Biochemist: Our target is an HMG box domain-containing protein from *Diversispora epigaea*, and the binder is a nanobody. These are the two chains at the outset, each numbered straight through from its first residue.
Target sequence: MNSFDTLLANINRNNIHPPPEIEEVLNFFNSKKPMRDYNRCHTYKIFRYSVAKECKRIGEFNAILIGRTTNHLWNTSTSQEKAEYFNLAQRLYKKNKIYPTRRSSERKSITTVI
Starting nanobody: QVKLEESGGGLVQAGGSLRLSCAASGSTSSIDDMGWFRQAPGKEREFVADIDLVDGSTYYADSVKGRFTIYRDNYKNTVYLQMNSLKPEDTAVYYCNAFVLVEGEDYWGQGTQVTVSS
How does the starting design sit?

Structural biologist: Everything we discuss here, poses and outcomes alike, is computed; nobody has measured binding. In the model, the nanobody covers a patch formed by target helices and nearby loops, rich in lysine and arginine but with greasy spots between them. Acidic side chains on the binder answer the positive charge: Asp32 pairs with the target's Arg48, Asp33 with Lys45, Asp52 with both, and Asp106 with Arg36. CDR3 supplies the greasy part. Its Phe99 lies against target Phe28 and Arg36, Leu101 against Phe28, Arg48 and Tyr49, and Val102 against Ala52 and Phe61. At the edge, framework residues Arg45 and Trp108 rest on the target's Pro34.

Biochemist: Trial 1 works on CDR3, with Val102→Pro. What happens?

Structural biologist: It is expected to hurt, so the starting design stays the best design so far. Val102 touches target Ala52 and Phe61, and its backbone hydrogen-bonds to Lys56. With proline there, the model no longer settles on a trustworthy way of docking, so there are no new contacts to compare. Proline is rigid, and it may keep the loop from taking the shape it needs.

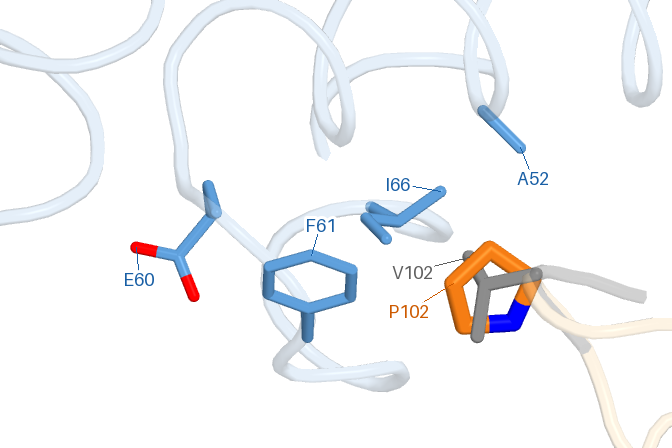
Close-up of Val102→Pro, with the old side chain in gray, the new one in orange and target residues Ala52, Glu60, Phe61 and Ile66 in blue. The close-ups each come from a single predicted structure, whose polar contacts are dashed; the description keeps to bonds found in a majority of the models.

Biochemist: Trial 2 moves to CDR1, with Asp32→Ser. Does that matter?

Structural biologist: It is expected to help a great deal, and Ser32 is carried forward. That is surprising on charge alone, since Asp32 gives up its salt bridge with the target's Arg48 and Ser32 only grazes Ala63. But the whole pose shifts. Val102 trades its backbone hydrogen bond to Lys56 for side-chain contact with that residue, Glu103 now meets Phe61, and Asp106 reaches Lys33. A small, neutral side chain may let the binder settle more favorably, though the contacts don't prove it.

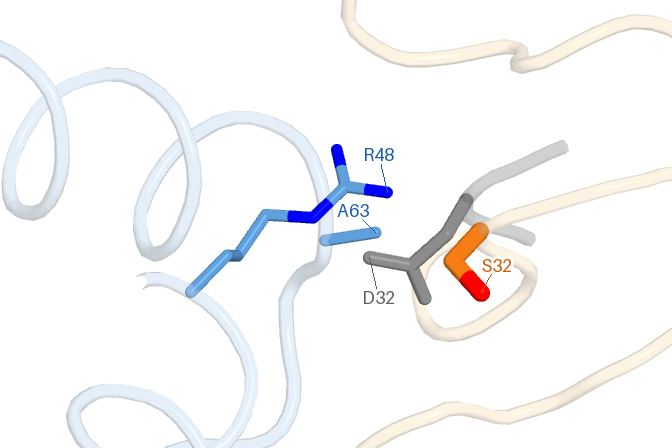
Close-up of Asp32→Ser, with target residues Arg48 and Ala63.

Biochemist: Trial 3 pairs a CDR1 substitution with one in CDR3: Asp33→Glu + Glu103→Met. How does the pair do?

Structural biologist: The pair is expected to help, and both substitutions join the best design so far. In CDR1, Asp33 was bridged to the target's Arg40; the longer Glu33 keeps the negative charge but pairs with Lys45 instead. In CDR3, Glu103 lay against Phe61, and Met103 touches both Phe61 and Lys56. Methionine's greasy, flexible chain plausibly suits Phe61 better than an acid does. Still, the two changes came together, so neither can claim the gain.

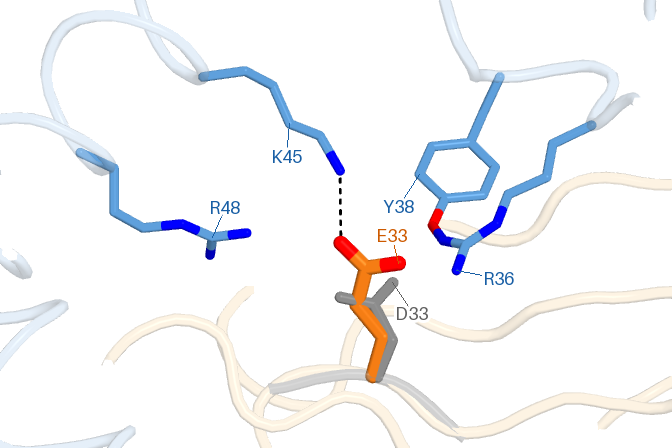
Close-up of Asp33→Glu, the old binder laid onto the new pose, with target residues Arg36, Tyr38, Lys45 and Arg48.

Biochemist: Trial 4 returns to that CDR1 position, with Glu33→Ile. What does a greasy side chain do there?

Structural biologist: It is expected to hurt badly, and Glu33 stays. Glu33 held a salt bridge with the target's Lys45, whereas Ile33 finds no lasting partner on the target. The likely trouble is a greasy side chain placed among lysines and arginines, where it can satisfy none of them.

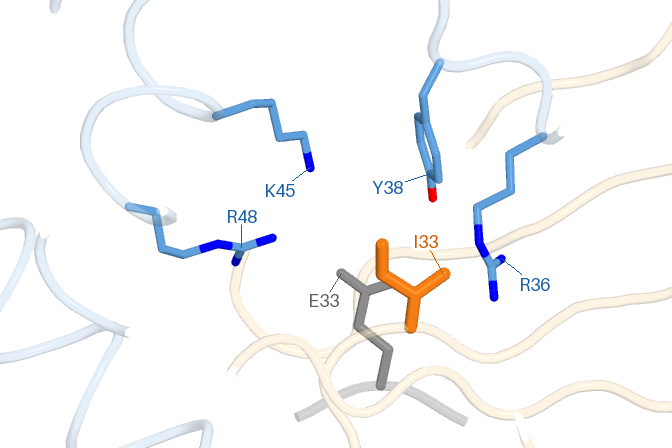
Close-up of Glu33→Ile, with target residues Arg36, Tyr38, Lys45 and Arg48.

Biochemist: Trial 5 stays in CDR1, with Ser30→Asn. Any effect?

Structural biologist: Little difference is expected, so the best design so far keeps Ser30. The serine rests against the target's Phe61, and so does the asparagine. Both are small, polar and uncharged, which probably explains why the swap goes almost unnoticed.

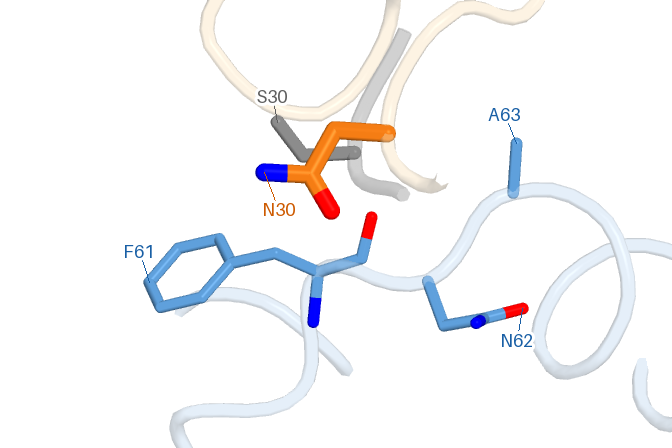
Close-up of Ser30→Asn, with target residues Phe61, Asn62 and Ala63.

Biochemist: Trial 6 goes back to CDR3, with Leu101→Asn. The two are similar in size, but one is greasy and the other polar.

Structural biologist: This one is expected to hurt badly, and Leu101 is kept. The leucine nestles among the target's Phe28, Arg48, Tyr49 and Ala52. Asn101 makes only glancing contact with those same four residues. The pose shifts too, and the backbone hydrogen bond from Gly104 to the target's Lys32 disappears. A polar amide is probably a poor replacement for a greasy side chain in a spot lined partly by aromatic rings.

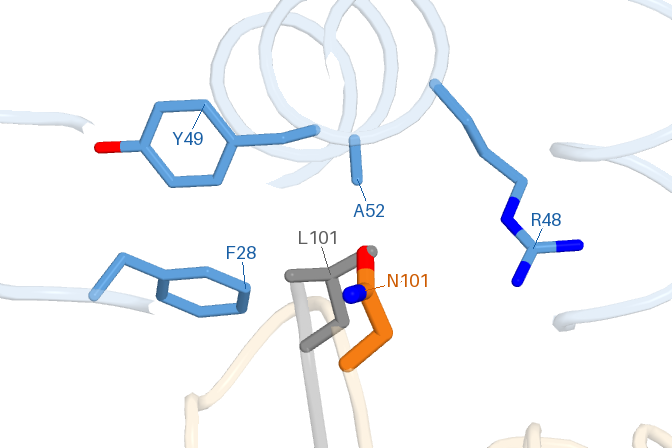
Close-up of Leu101→Asn, with target residues Phe28, Arg48, Tyr49 and Ala52.

Biochemist: Trial 7 changes both ends of CDR3: Asn97→His + Asp106→Pro. What comes of it?

Structural biologist: The combination is expected to hurt, and neither change is kept. Asn97 was hydrogen-bonded to the target's Lys33, and Asp106 was bridged to Arg36. Neither His97 nor Pro106 holds a steady contact. As the pose shifts, Val102 comes away from Ala52 and Ile66, and Gly104 loses its backbone hydrogen bond to Lys32. Losing several polar contacts at once may be the cause, but the trial cannot say which substitution does the harm.

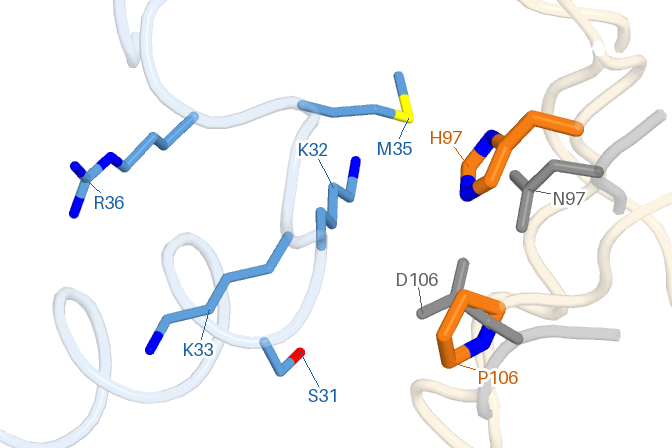
Close-up of Asp106→Pro and Asn97→His, with target residues Ser31, Lys32, Lys33, Met35 and Arg36.

Biochemist: Trial 8 turns to CDR2, with Asp55→Phe. An acid gives way to a large aromatic ring.

Structural biologist: That is expected to help, and Phe55 is carried forward. Asp55 hardly met the target, just brushing Tyr44. Phe55 lies across Tyr44, Arg48, Gly67 and Asn71. With the shift in pose, Val54 reaches Ile64 and Phe99 regains Arg36. There is a price: Asp52 loses its salt bridge with Lys45, and Val102 its contact with Ala52. An uncharged side chain can probably rest against Tyr44 more comfortably than an acid can.

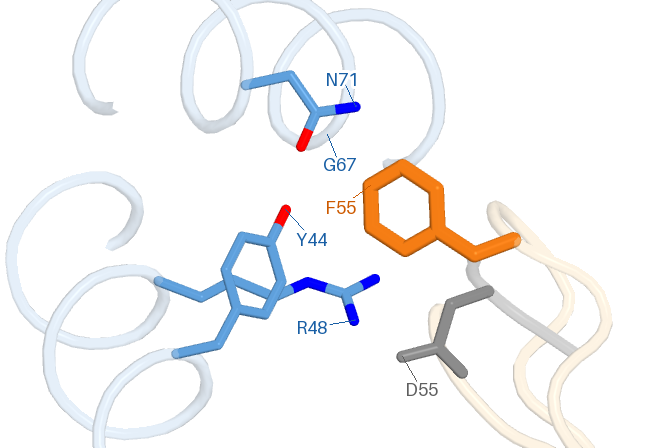
Close-up of Asp55→Phe, with target residues Tyr44, Arg48, Gly67 and Asn71.

Biochemist: Trial 9 joins a CDR2 substitution to one in CDR3: Asp52→Ser + Phe99→Tyr. Where does that lead?

Structural biologist: The pair is expected to hurt badly, so Asp52 and Phe99 both stay. Asp52 was bridged to the target's Arg48, and Ser52 has no steady contact. Phe99 lay against Phe28 and Arg36, while Tyr99 keeps only Arg36. In the shifted pose Glu33 picks up a salt bridge with Arg48, but Phe55 loses its hold on that same arginine. Losing a charge pair and a greasy contact together plausibly costs a lot, though how the cost divides is unknown.

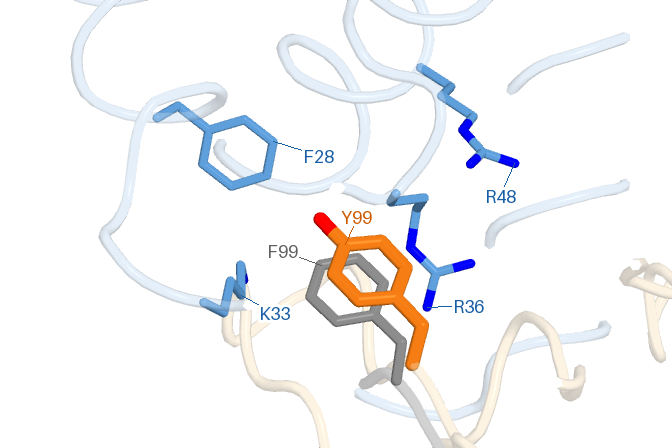
Close-up of Phe99→Tyr, with target residues Phe28, Lys33, Arg36 and Arg48.

Biochemist: Trial 10 puts in two tryptophans, one in CDR2 and one in CDR3: Phe55→Trp + Leu101→Trp.

Structural biologist: They are expected to hurt badly, and the best design so far is unchanged. The contact list alone would not suggest it. Trp55 keeps Tyr44, Gly67 and Asn71 and adds a hydrogen bond to Tyr44, losing only Arg48. Trp101 keeps Phe28 and Arg48, gains Phe29, Lys45 and Tyr49, and gives up Ala52. Perhaps the extra bulk strains the fit in a way the contacts don't show. Again, the two cannot be separated.

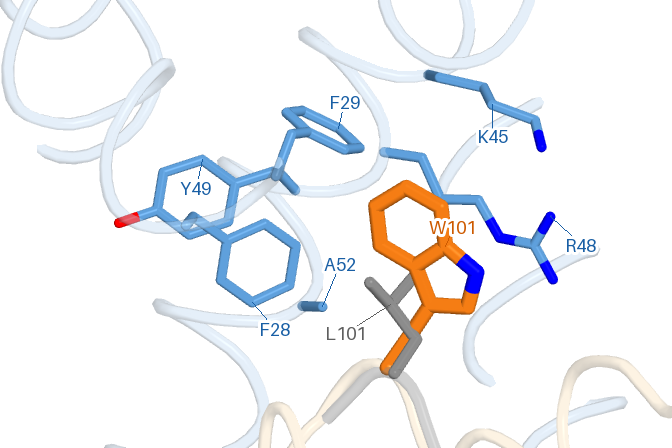
Close-up of Leu101→Trp, with target residues Phe28, Phe29, Lys45, Arg48, Tyr49 and Ala52.

Biochemist: Trial 11 takes CDR2 the other way, toward something small: Phe55→Thr.

Structural biologist: Hardly any change is expected, and Phe55 remains. Thr55 still touches the target's Tyr44 but gives up Arg48, Gly67 and Asn71. Elsewhere, Glu33 swaps its bridge to Arg36 for one to Arg48, Leu101 adds Tyr49, and Val54 loses Ile64. Threonine is uncharged like phenylalanine and keeps the Tyr44 contact, which may be what counts most here. The ring's wider reach seems to add little.

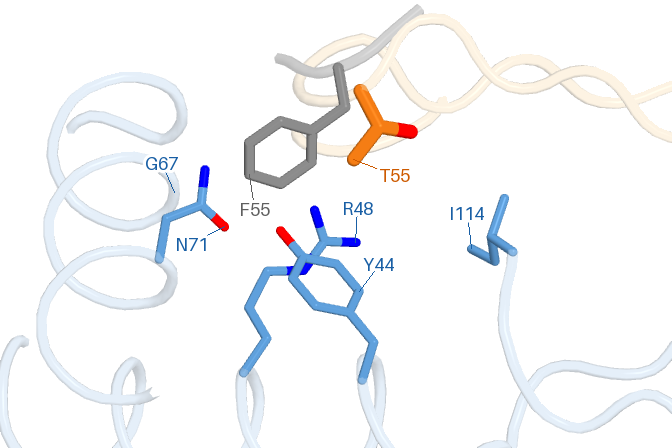
Close-up of Phe55→Thr, with target residues Tyr44, Arg48, Gly67, Asn71 and Ile114.

Biochemist: Trial 12 revisits CDR1, with Ser32→Trp. How does the largest side chain do in place of a small one?

Structural biologist: It is expected to hurt badly, so Ser32 stays. The serine only grazes the target's Arg48 and Ala63, while Trp32 lies against both, plus Ile66 and Gly67. Yet the pose shifts around it. Glu33 gains a bridge to Arg48, but Asp50 loses its bridge to Arg40, Val54 loses Ile64 and Phe55 loses Arg48. Tryptophan is probably too bulky here, winning contacts of its own at its neighbors' expense.

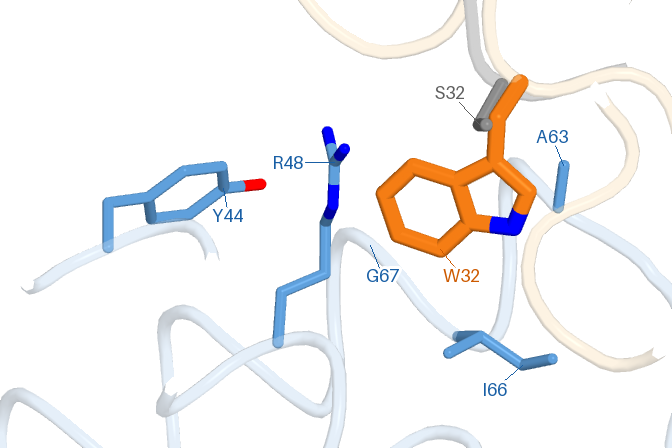
Close-up of Ser32→Trp, with target residues Tyr44, Arg48, Ala63, Ile66 and Gly67.

Biochemist: Trial 13 tests the neighboring CDR1 position again, with Glu33→Thr. The charge goes, but the side chain stays polar.

Structural biologist: The prediction barely moves, and Glu33 is retained. Glu33 was bridged to the target's Arg36 and Lys45; Thr33 has no steady contact. Framework residues Arg45 and Trp108 also come away from Pro34. So the salt bridges seem less essential than they look. Isoleucine lost its bridge here too, in an earlier background, and fared far worse, so staying polar may matter more than carrying charge.

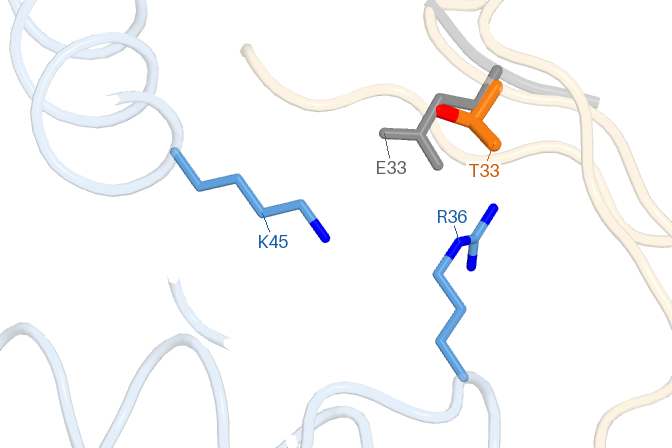
Close-up of Glu33→Thr, with target residues Arg36 and Lys45.

Biochemist: Trial 14 is a light trim in CDR1, Ile31→Val.

Structural biologist: No real change is expected, and Ile31 stays. Either side chain merely skims the target's Ala63, and the one difference elsewhere is that Asp106 now touches Lys33. The two are close greasy relatives at the margin of the interface, so a flat result is unsurprising.

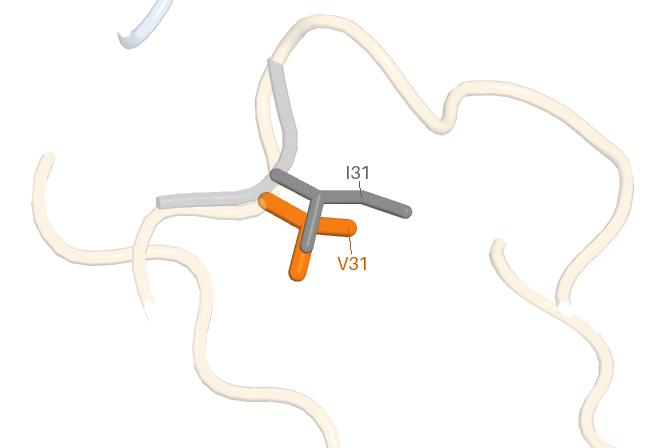
Close-up of Ile31→Val, with no target residue close enough to be drawn.

Biochemist: Trial 15 is in CDR2, Tyr59→Leu. That removes an aromatic ring and its hydroxyl.

Structural biologist: It is expected to be nearly neutral, and Tyr59 is kept. In the best design so far Tyr59 lies against the target's Arg40. Leu59 has no steady contact, and the salt bridge from Asp50 to Arg40 goes as well. The contacts would suggest some cost; perhaps this edge of the interface contributes little.

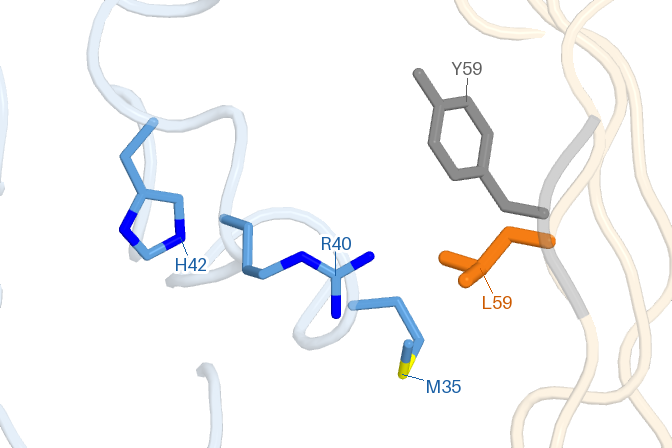
Close-up of Tyr59→Leu, with target residues Met35, Arg40 and His42.

Biochemist: Trial 16 adds a hydroxyl in CDR2, with Phe55→Tyr.

Structural biologist: The outcome is expected to be about the same, so Phe55 stays. Tyr55 still rests against the target's Tyr44, Arg48 and Gly67, and its side chain adds hydrogen bonds to Tyr44 and to the backbone of Gly67. It loses Asn71, and framework Phe37 leaves Pro34. Tyrosine is an aromatic much like phenylalanine, and the new polar contacts may simply offset what is lost.

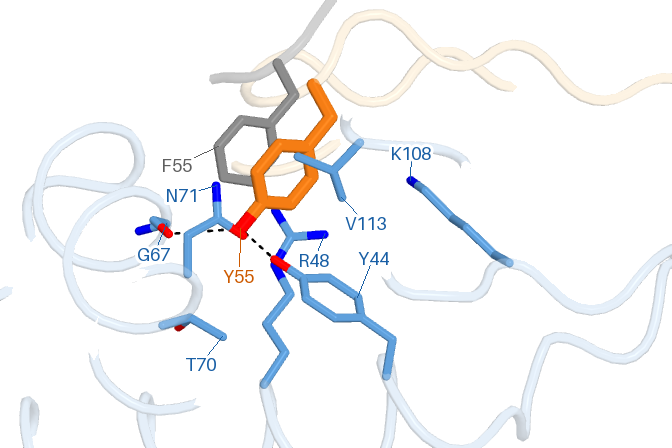
Close-up of Phe55→Tyr, with target residues Tyr44, Arg48, Gly67, Thr70, Asn71, Lys108 and Val113.

Biochemist: Trial 17 combines CDR1 and CDR3: Ser29→Thr + Asp106→Gln.

Structural biologist: Together they are expected to change little, and neither is adopted. Thr29 keeps the backbone-to-backbone hydrogen bond with the target's Ala63. Asp106 gives up its salt bridge with Arg36, and Gln106 only skirts Lys32 and Arg36. Phe37 gains Arg36, while Asp50 loses Arg40. Glutamine is still polar, which may soften the loss of charge.

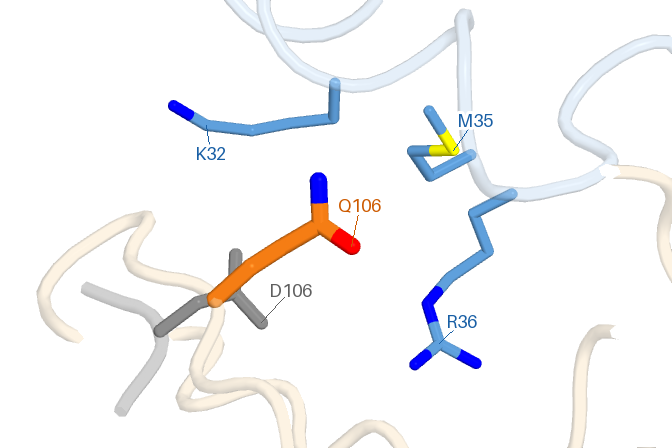
Close-up of Asp106→Gln, with target residues Lys32, Met35 and Arg36.

Biochemist: So which design stands at the end?

Structural biologist: The one reached in trial 8, with Asp32→Ser, Asp33→Glu, Glu103→Met and Asp55→Phe. It is expected to bind far better than the starting design, and its modelled interface is confident.
Final nanobody: QVKLEESGGGLVQAGGSLRLSCAASGSTSSISEMGWFRQAPGKEREFVADIDLVFGSTYYADSVKGRFTIYRDNYKNTVYLQMNSLKPEDTAVYYCNAFVLVMGEDYWGQGTQVTVSS

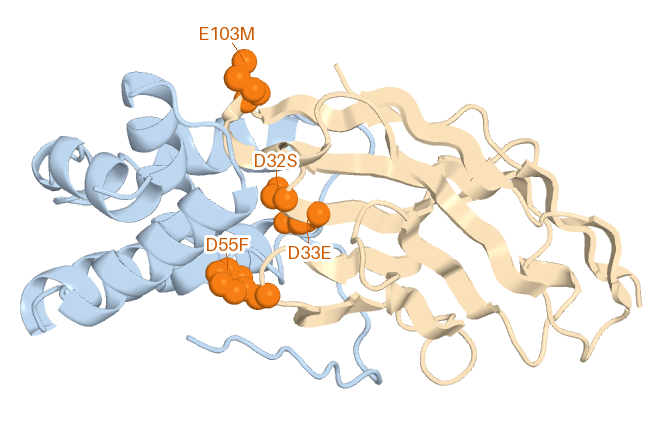
The whole final complex, with the target in pale blue, the binder in pale orange and the side chains that differ from the start as orange spheres.

Biochemist: What does this target want from a binder, then?

Structural biologist: The predictions favor a greasy CDR3 core. Position 101 wants leucine: asparagine is expected to hurt badly, and so is tryptophan, though it was tried only alongside Trp55. Valine suits position 102, where proline is to be avoided. Met103 sits well against Phe61 and Lys56, but its benefit was never separated from that of Glu33.

Around that core, polar groups should face the lysines and arginines, though more acid is not always better. Position 32 favors a small serine over aspartate or tryptophan. Position 33 accepts glutamate or threonine, but not isoleucine. Position 55 favors an uncharged side chain that meets Tyr44: phenylalanine, tyrosine and threonine come out alike, and all look better than aspartate. Asp52 and Phe99 are best left alone, since changing both is expected to hurt badly, even if we can't tell which matters more. At position 106, aspartate and glutamine look interchangeable, while proline is suspect, having failed only in company with His97.

Positions 30, 31 and 59 tolerate the swaps tried, so they offer room for other needs. And a longer contact list is no guarantee: both trials that brought in tryptophan added contacts, and both are expected to hurt badly.